The starting design was an antibody Fv, a heavy and a light variable domain, set against methionyl-tRNA formyltransferase from Latilactobacillus curvatus, possibly a single domain of that enzyme. It had no position on the target that could be modelled with confidence. All structures and binding outcomes here came from computational prediction, and none was checked by experiment.

Target sequence: MPINGQRTKLWQATVAETTTDQPAGVIVAINKKDFELAAGNGSVLKITEIQPAGKAKMPVQSFLNGVGKQLAVGQQVVVQDA

Starting design: VH: QVQLVQSGAEVKKPGSSVKVSCKASGGSISTGRLSWVRQAPGQGLEWMGWIFASNGNTNYAQKFQGRVIITADESSNTAYMELNSLKSEDTAVYYCAKSDYIEDSDGNYYYLEAPAIWGQGTMVTVSS VL: DIVLTQTPLSLPVSLGDQASISCRSSQSLLRSKGNTYLHWYLQKPGQSPKLLIYKVSNRLSGVPDRFSGSGSGTDFTLKISRVEAEDLGVYFCSQDLLRTPITFGAGTKLELK

The two are predicted to dock like this:
């Protein structure tokens, strides 16, 4: 499922301590080492490890500095669990 | 970033209504909540209600229930607040303020649901 | 409604002083671990409010590090380590714990002696 138009798997996600009014799939926070994704029903997932299509799994910090550099708060994405 | 520009000052008589507009630029009014907050001269801030422009859902403070109507027009990127049956006590500056993403001093970007971006305010004076 | 009580209502200072503003909530503003819904705004004369600090202690970009927020549960403090002229105005605390209603403290006017 694509982030930045690439198929991407989420390898490590935890339920964040916060909630959101944003629709499922919307990025609600981008930090140095993680990003947060609205999961629907008001819950938020904190993503710390990710696998872009055709690449090894990596820490989100590495992803955001490279292939994920264009991710932005407010963007709606579709992802799948690894 | 998002800017909110409000309509100009108004002078009204008691018993009449006022409708204040709030136009967004640089972003959409459809993301998050847009609140209306008023401030009587020399006084603090009083939350009146909010709208979720994407679905039209509203929530009003109990004090204003039945007198305030908050609406939004996505096509013009504009929200409105109408306050009916005006009294002299309604003399105030009326602000719109919305949820938006913010950047903190650590370089994090966070979507804040509380009022983050504020319009310039609209003075409404109610006098006979 | 959640009541926020600010003290003092007026805080006269000299430039360079440390300033401390208190906000007390009628109930805990903690929703979940690490999430306390107390924010600070500054309204300079003739201007709309501007957000300074969200969720107790997180400074917005561009807010000088002489501003710090602290507290937990029901008791919160905004400190300015060395007041500068551009810091003068009215400071409001605000809460959105349950999303609605949003409430504000009455404000603390930071002004020159």
């Amino acid at each position: 499922m694509p982030i930045n138009g690439q198929r991407t798997k989420l390898w490590q996600a935890t339920v964040a301590e916060t909630t959101t009014d944003q629709p499922a799939g919307v990025i609600v926070a981008i930090n140095k080492k993680d990003f947060e994704l609205a999961a629907g029903n008001g819950s938020v997932l904190k993503i710390t490890e990710i696998q872009p299509a055709g690449k090894a799994k990596m820490p989100v910090q590495s992803f955001l500095n490279g292939v994920g550099k264009q991710l932005a708060v407010g963007q709606q994405v579709v992802v799948q669990d690894a | 970033q998002v800017q909110l520009v409000q309509s100009g000052a108004e002078v009204k008589k008691p018993g009449s209504s006022v409708k204040v507009s709030c136009k967004a630029s640089g972003g959409s009014i459809s993301t998050g909540r847009l609140s209306w907050v008023r401030q009587a001269p020399g006084q603090g801030l009083e939350w009146m209600g909010w709208i979720f422009a994407s679905n039209g859902n509203t929530n009003y403070a109990q004090k204003f229930q039945g007198r305030v109507i908050i609406t939004a027009d996505e096509s013009s990127n504009t929200a409105y607040m109408e306050l009916n049956s005006l009294k002299s006590e309604d003399t105030a500056v009326y602000y719109c303020a919305k949820s938006d993403y913010i950047e903190d001093s650590d370089g994090n970007y966070y979507y804040l649901e509380a009022p983050a971006i504020w319009g310039q305010g609209t003075m409404v004076t109610v006098s006979s | 409604d959640i009541v926020l009580t600010q003290t003092p209502l007026s805080l006269p200072v000299s430039l360079g002083d440390q300033a401390s503003i208190s906000c007390r909530s009628s109930q805990s503003l903690l929703r979940s671990k690490g999430n306390t819904y107390l924010h600070w705004y500054l309204q300079k004369p003739g201007q709309s409010p501007k957000l300074l600090i969200y969720k107790v202690s997180n400074r917005l970009s561009g807010v000088p590090d002489r501003f710090s927020g602290s507290g937990s549960g029901t008791d919160f403090t905004l400190k300015i380590s060395r007041v500068e002229a551009e810091d003068l105005g009215v400071y409001f605390c605000s809460q959105d714990l349950l999303r609605t209603p949003i409430t504000f403290g009455a404000g603390t006017k930071l002004e020159l002696k």

Residues were numbered sequentially along each chain, without an antibody numbering scheme. Each variant was built on the incumbent, the best design up to that point, and compared with it.

## Variant 1: heavy F52R

With heavy F52R, in CDR-H2, predicted affinity fell. The substitution exchanged a flat, hydrophobic ring for a long, positively charged side chain. Neither design settled reliably on the target, so no particular contact could account for the loss. The starting design remained the incumbent.

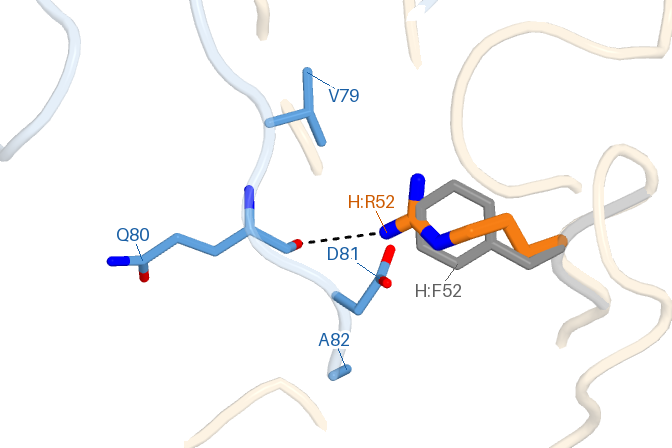
Heavy F52R near target V79, Q80, D81 and A82, with the old binder laid onto the new pose, the old side chain in gray, the new one in orange and target residues in blue. Here and below, any dashes link polar atoms that lie close in one sampled model; only those that persist from model to model count as bonds in the text.

## Variant 2: light S32I

Light S32I, in CDR-L1, lowered predicted affinity. A small polar residue became a branched, nonpolar one, which generally pays off only when there is a surface to bury it against. The placement stayed too uncertain to show whether it had one, and the substitution was dropped.

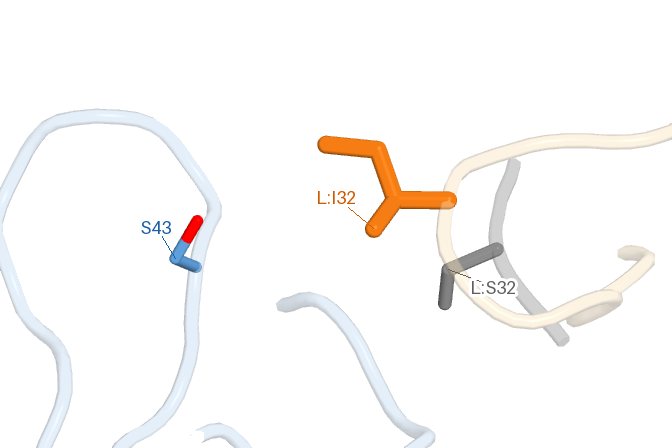
Light S32I near target S43, with the old binder laid onto the new pose.

## Variant 3: light S32R

Predicted affinity fell with light S32R. Arginine offered reach and positive charge at this CDR-L1 position, but no dependable binding arrangement emerged. Two chemically different, larger residues had now fared worse than serine, for reasons the models left unclear, so serine stayed.

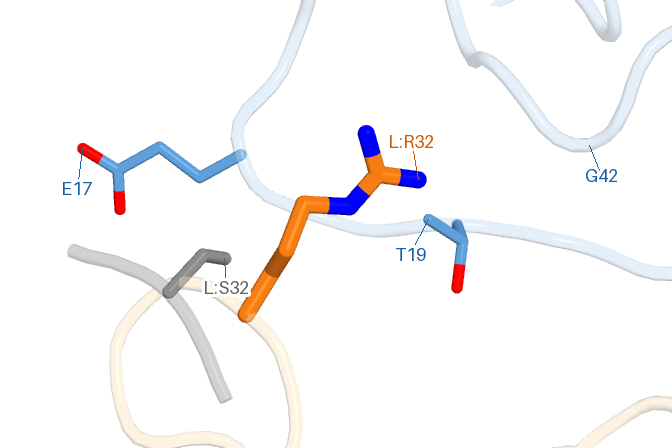
Light S32R with target E17, T19 and G42.

## Variant 4: heavy G32H, heavy E113Y, light K55L

The combination of heavy G32H in CDR-H1, heavy E113Y in CDR-H3 and light K55L in CDR-L2 reduced predicted affinity. It put a ring where glycine had allowed backbone freedom and removed two charges of opposite sign. With the pose still unresolved, the loss could not be assigned to any one substitution, and none was kept.

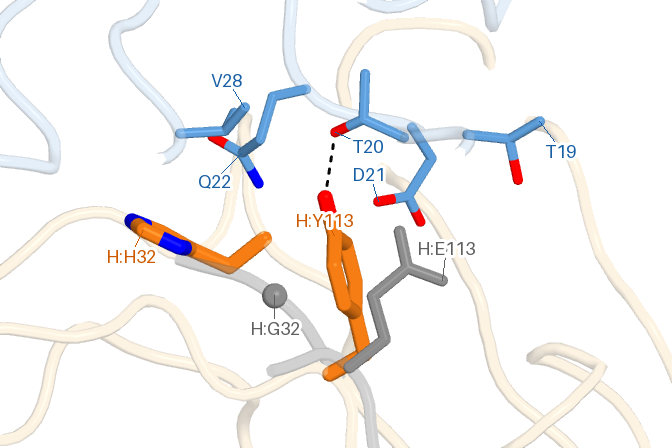
Heavy E113Y and G32H with target T19, T20, D21, Q22 and V28.

## Variant 5: heavy Y109E, light K33H, light Y37F

Heavy Y109E in CDR-H3 was joined by light K33H and Y37F in CDR-L1, and predicted affinity went down. An aromatic residue became an acid, a lysine became a mostly neutral histidine, and a tyrosine lost its hydroxyl. There were no trustworthy contacts to separate these effects, and all three were set aside.

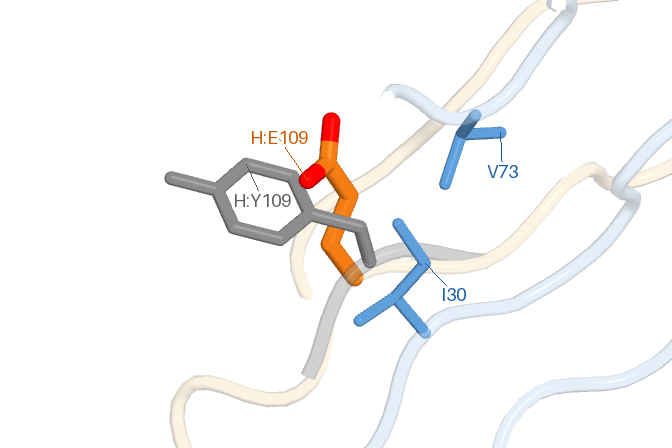
Heavy Y109E with target I30 and V73.

## Variant 6: heavy Y111N, light S32G, light Y37R

For heavy Y111N in CDR-H3, together with light S32G and Y37R in CDR-L1, predicted affinity declined. Two aromatic rings gave way to polar or charged groups, and glycine probably made the light-chain loop more flexible. The Fv again lacked a well-defined position, leaving the cause open and the incumbent unchanged.

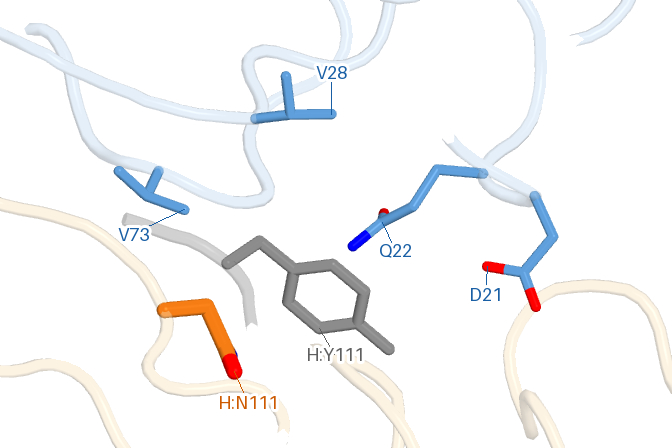
Heavy Y111N with target D21, Q22, V28 and V73.

## Variant 7: heavy G32D, heavy Y101I, heavy Y109T

Heavy G32D in CDR-H1, with heavy Y101I and Y109T in CDR-H3, raised predicted affinity. For the first time the Fv took up a credible pose. Heavy I101 rested against target V73, a natural pairing of branched hydrophobic residues, while heavy T109 formed a main-chain hydrogen bond with I30 in a target strand. Heavy D32 made no lasting contact with the target.

Threonine favors an extended backbone, which may have helped the loop lie along that strand. Because the substitutions arrived together, however, this variant could credit none individually. All three were carried forward.

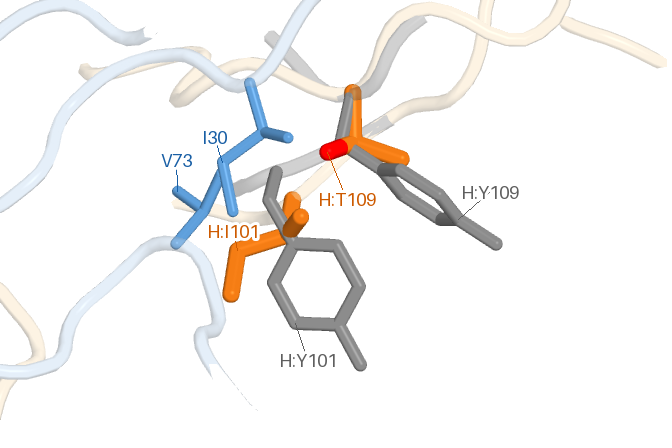
Heavy Y109T and Y101I with target I30 and V73.

## Variant 8: light L98Y

Light L98Y, in CDR-L3, left predicted affinity essentially level. The leucine had lain against target T19, D21 and G42, whereas the larger tyrosine found no stable partner. Also lost were the contacts of heavy F52 with target P23, heavy E113 with target D21, and light R31 with target T19.

Meanwhile, light R99 gained a hydrogen bond to target T19 and packing against T19 and T20. These gains may have offset the losses. The incumbent kept its leucine.

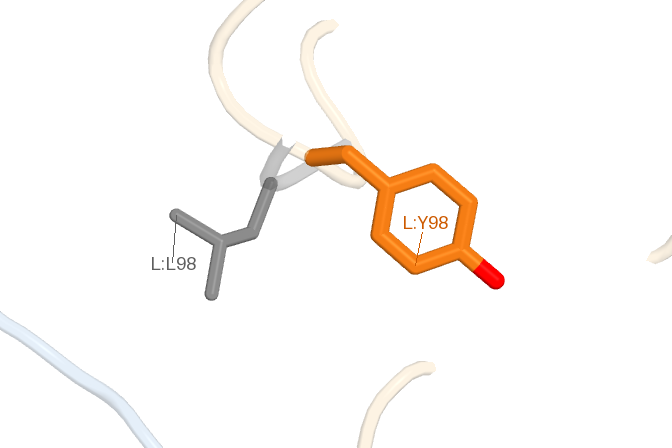
Light L98Y, with the old binder laid onto the new pose and no target residue near enough to be drawn.

## Variant 9: heavy Y110F

Predicted affinity rose with heavy Y110F in CDR-H3. Both rings packed against target A29, so the substitution preserved that contact while removing a hydroxyl. A purely nonpolar ring plausibly suited the alanine's methyl group better.

The light chain's contacts shifted too. Light R99 gained a salt bridge with target D21 and lost a hydrogen bond to the backbone of target N41, while light L98 drew away from target D21 and G42. The gain therefore need not have been entirely local. This variant became the incumbent.

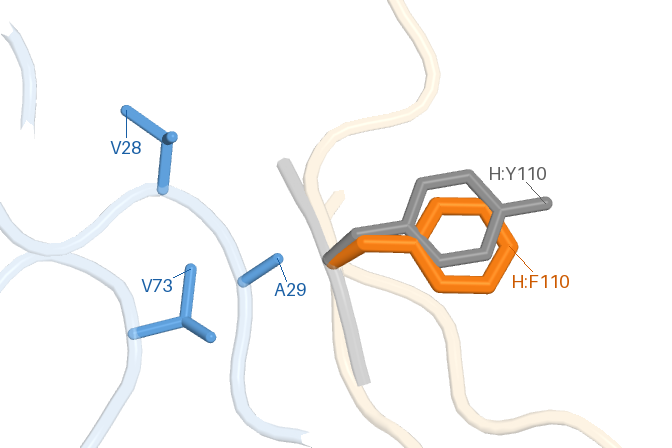
Heavy Y110F with target V28, A29 and V73.

## Variant 10: heavy T109E

Heavy T109E, in CDR-H3, brought a fall in predicted affinity. The main-chain hydrogen bond to target I30 survived, and the glutamate added packing against target V73. Elsewhere, light R99 gained a hydrogen bond to target T19, and heavy F52 lost its contact with target Q22.

The added contacts did not make a better interface. A carboxylate may have been costly beside hydrophobic target I30 and V73, and glutamate also lacks threonine's preference for strands. Threonine was retained.

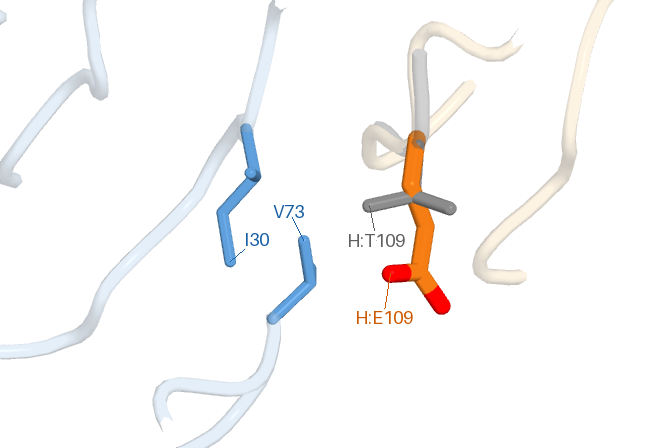
Heavy T109E with target I30 and V73.

## Variant 11: light Y37Q

On substituting light Y37Q in CDR-L1, predicted affinity rose sharply. The tyrosine had only grazed target T18, and the glutamine made no persistent target contact. The visible gain lay in CDR-L3, where light R99 formed hydrogen bonds to target T19, including one to its backbone.

Removing the bulky ring may have let this target loop settle against the arginine, though that indirect explanation remained an inference. The phenylalanine and arginine tried earlier at light 37 had come with other substitutions and offered no clean comparison. Light Q37 was carried forward.

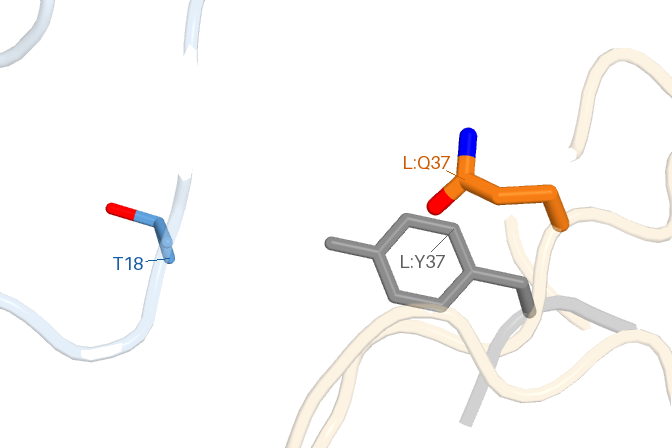
Light Y37Q with target T18.

## Variant 12: light K33E

Light K33E, in CDR-L1, sent predicted affinity steeply down. The lysine had made only glancing contact with target E17, while the glutamate packed against target E17 and T18. That closer contact brought two negative charges together, so repulsion probably replaced a loose attraction. The incumbent kept light K33.

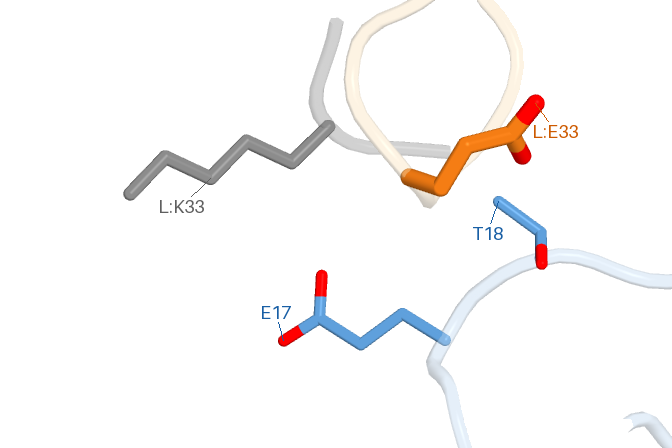
Light K33E with target E17 and T18.

## Variant 13: heavy E113R

A large drop in predicted affinity followed heavy E113R in CDR-H3. The glutamate had sat near target D21, an apparently unfavorable pairing of like charges. Yet the arginine formed no salt bridge with that aspartate and merely brushed target T19. Light R99 lost its hydrogen bonds to target T19, although light L98 gained packing there.

The new arginine may have crowded or repelled light R99, or the glutamate may have helped to position it. Heavy E113 stayed.

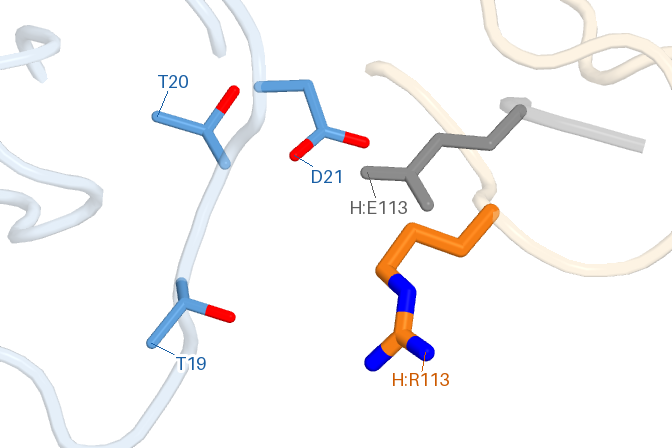
Heavy E113R with target T19, T20 and D21.

## Variant 14: heavy T109Y

Heavy T109Y restored the starting residue at this CDR-H3 position, and predicted affinity fell. The main-chain hydrogen bond with target I30 persisted and the ring added no contact, so the contacts did not explain the decline. This reversal did isolate a benefit of threonine in the incumbent's background. With glutamate also faring worse, a compact, branched residue appeared to suit the position, and threonine was kept.

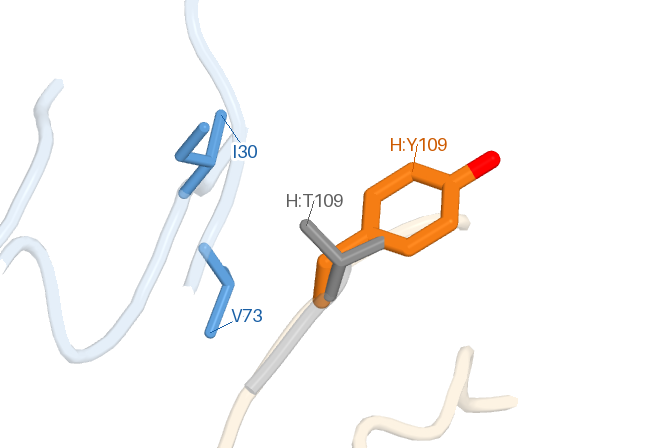
Heavy T109Y with target I30 and V73.

## Variant 15: light R99S

With light R99S in CDR-L3, predicted affinity fell heavily. The arginine had hydrogen-bonded to target T19, including its backbone, and packed along target T20 and D21. Serine, apparently too short to reach, kept none of these contacts. New packing between heavy F52 and target P23 did not compensate, and the arginine was retained.

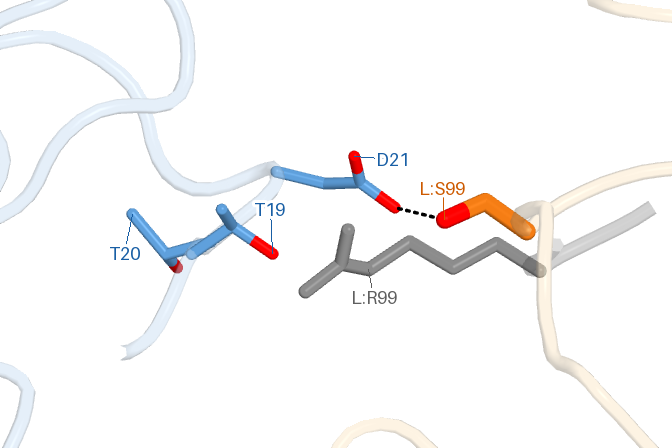
Light R99S with target T19, T20 and D21.

## The final design and what the target favored

The best design was variant 11, carrying heavy G32D, Y101I, Y109T and Y110F with light Y37Q. Its predicted affinity was far above that of the start, although confidence in the modelled interface was only moderate.

Final design: VH: QVQLVQSGAEVKKPGSSVKVSCKASGGSISTDRLSWVRQAPGQGLEWMGWIFASNGNTNYAQKFQGRVIITADESSNTAYMELNSLKSEDTAVYYCAKSDIIEDSDGNTFYLEAPAIWGQGTMVTVSS VL: DIVLTQTPLSLPVSLGDQASISCRSSQSLLRSKGNTQLHWYLQKPGQSPKLLIYKVSNRLSGVPDRFSGSGSGTDFTLKISRVEAEDLGVYFCSQDLLRTPITFGAGTKLELK

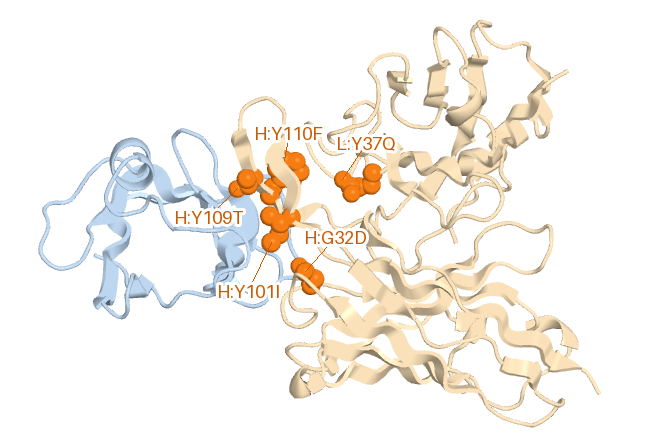
The whole final complex, with the target in pale blue, the binder in pale orange and the side chains that differ from the start as orange spheres.

The predictions favored a CDR-H3 running along the target strand from V28 to I30, held by main-chain hydrogen bonds from heavy T109 to target I30 and from heavy Y111 to target V28. Compact threonine was preferred at heavy 109, and a nonpolar ring at heavy 110 against target A29. Heavy I101 supplied aliphatic packing on target V73, heavy Y111 spread its ring over target Q22, V28, V73 and G74, and heavy N108 met target N31. None of those last three was tested alone.

On the target loop from E17 to Q22, the predictions favored a long hydrogen-bond donor at light 99, with arginine engaging target T19, and glutamine over tyrosine at light 37. Heavy R33 formed a salt bridge with target D21, heavy F52 covered target D21 and Q22, and the small light S32 lay against target E17.

The predictions argued against an acid at light 33 beside target E17, glutamate or tyrosine at heavy 109, and shortening light R99 to serine. They also disfavored arginine at heavy 113, where reversing an apparent charge clash came with the loss of the hydrogen bonds from light R99 to target T19.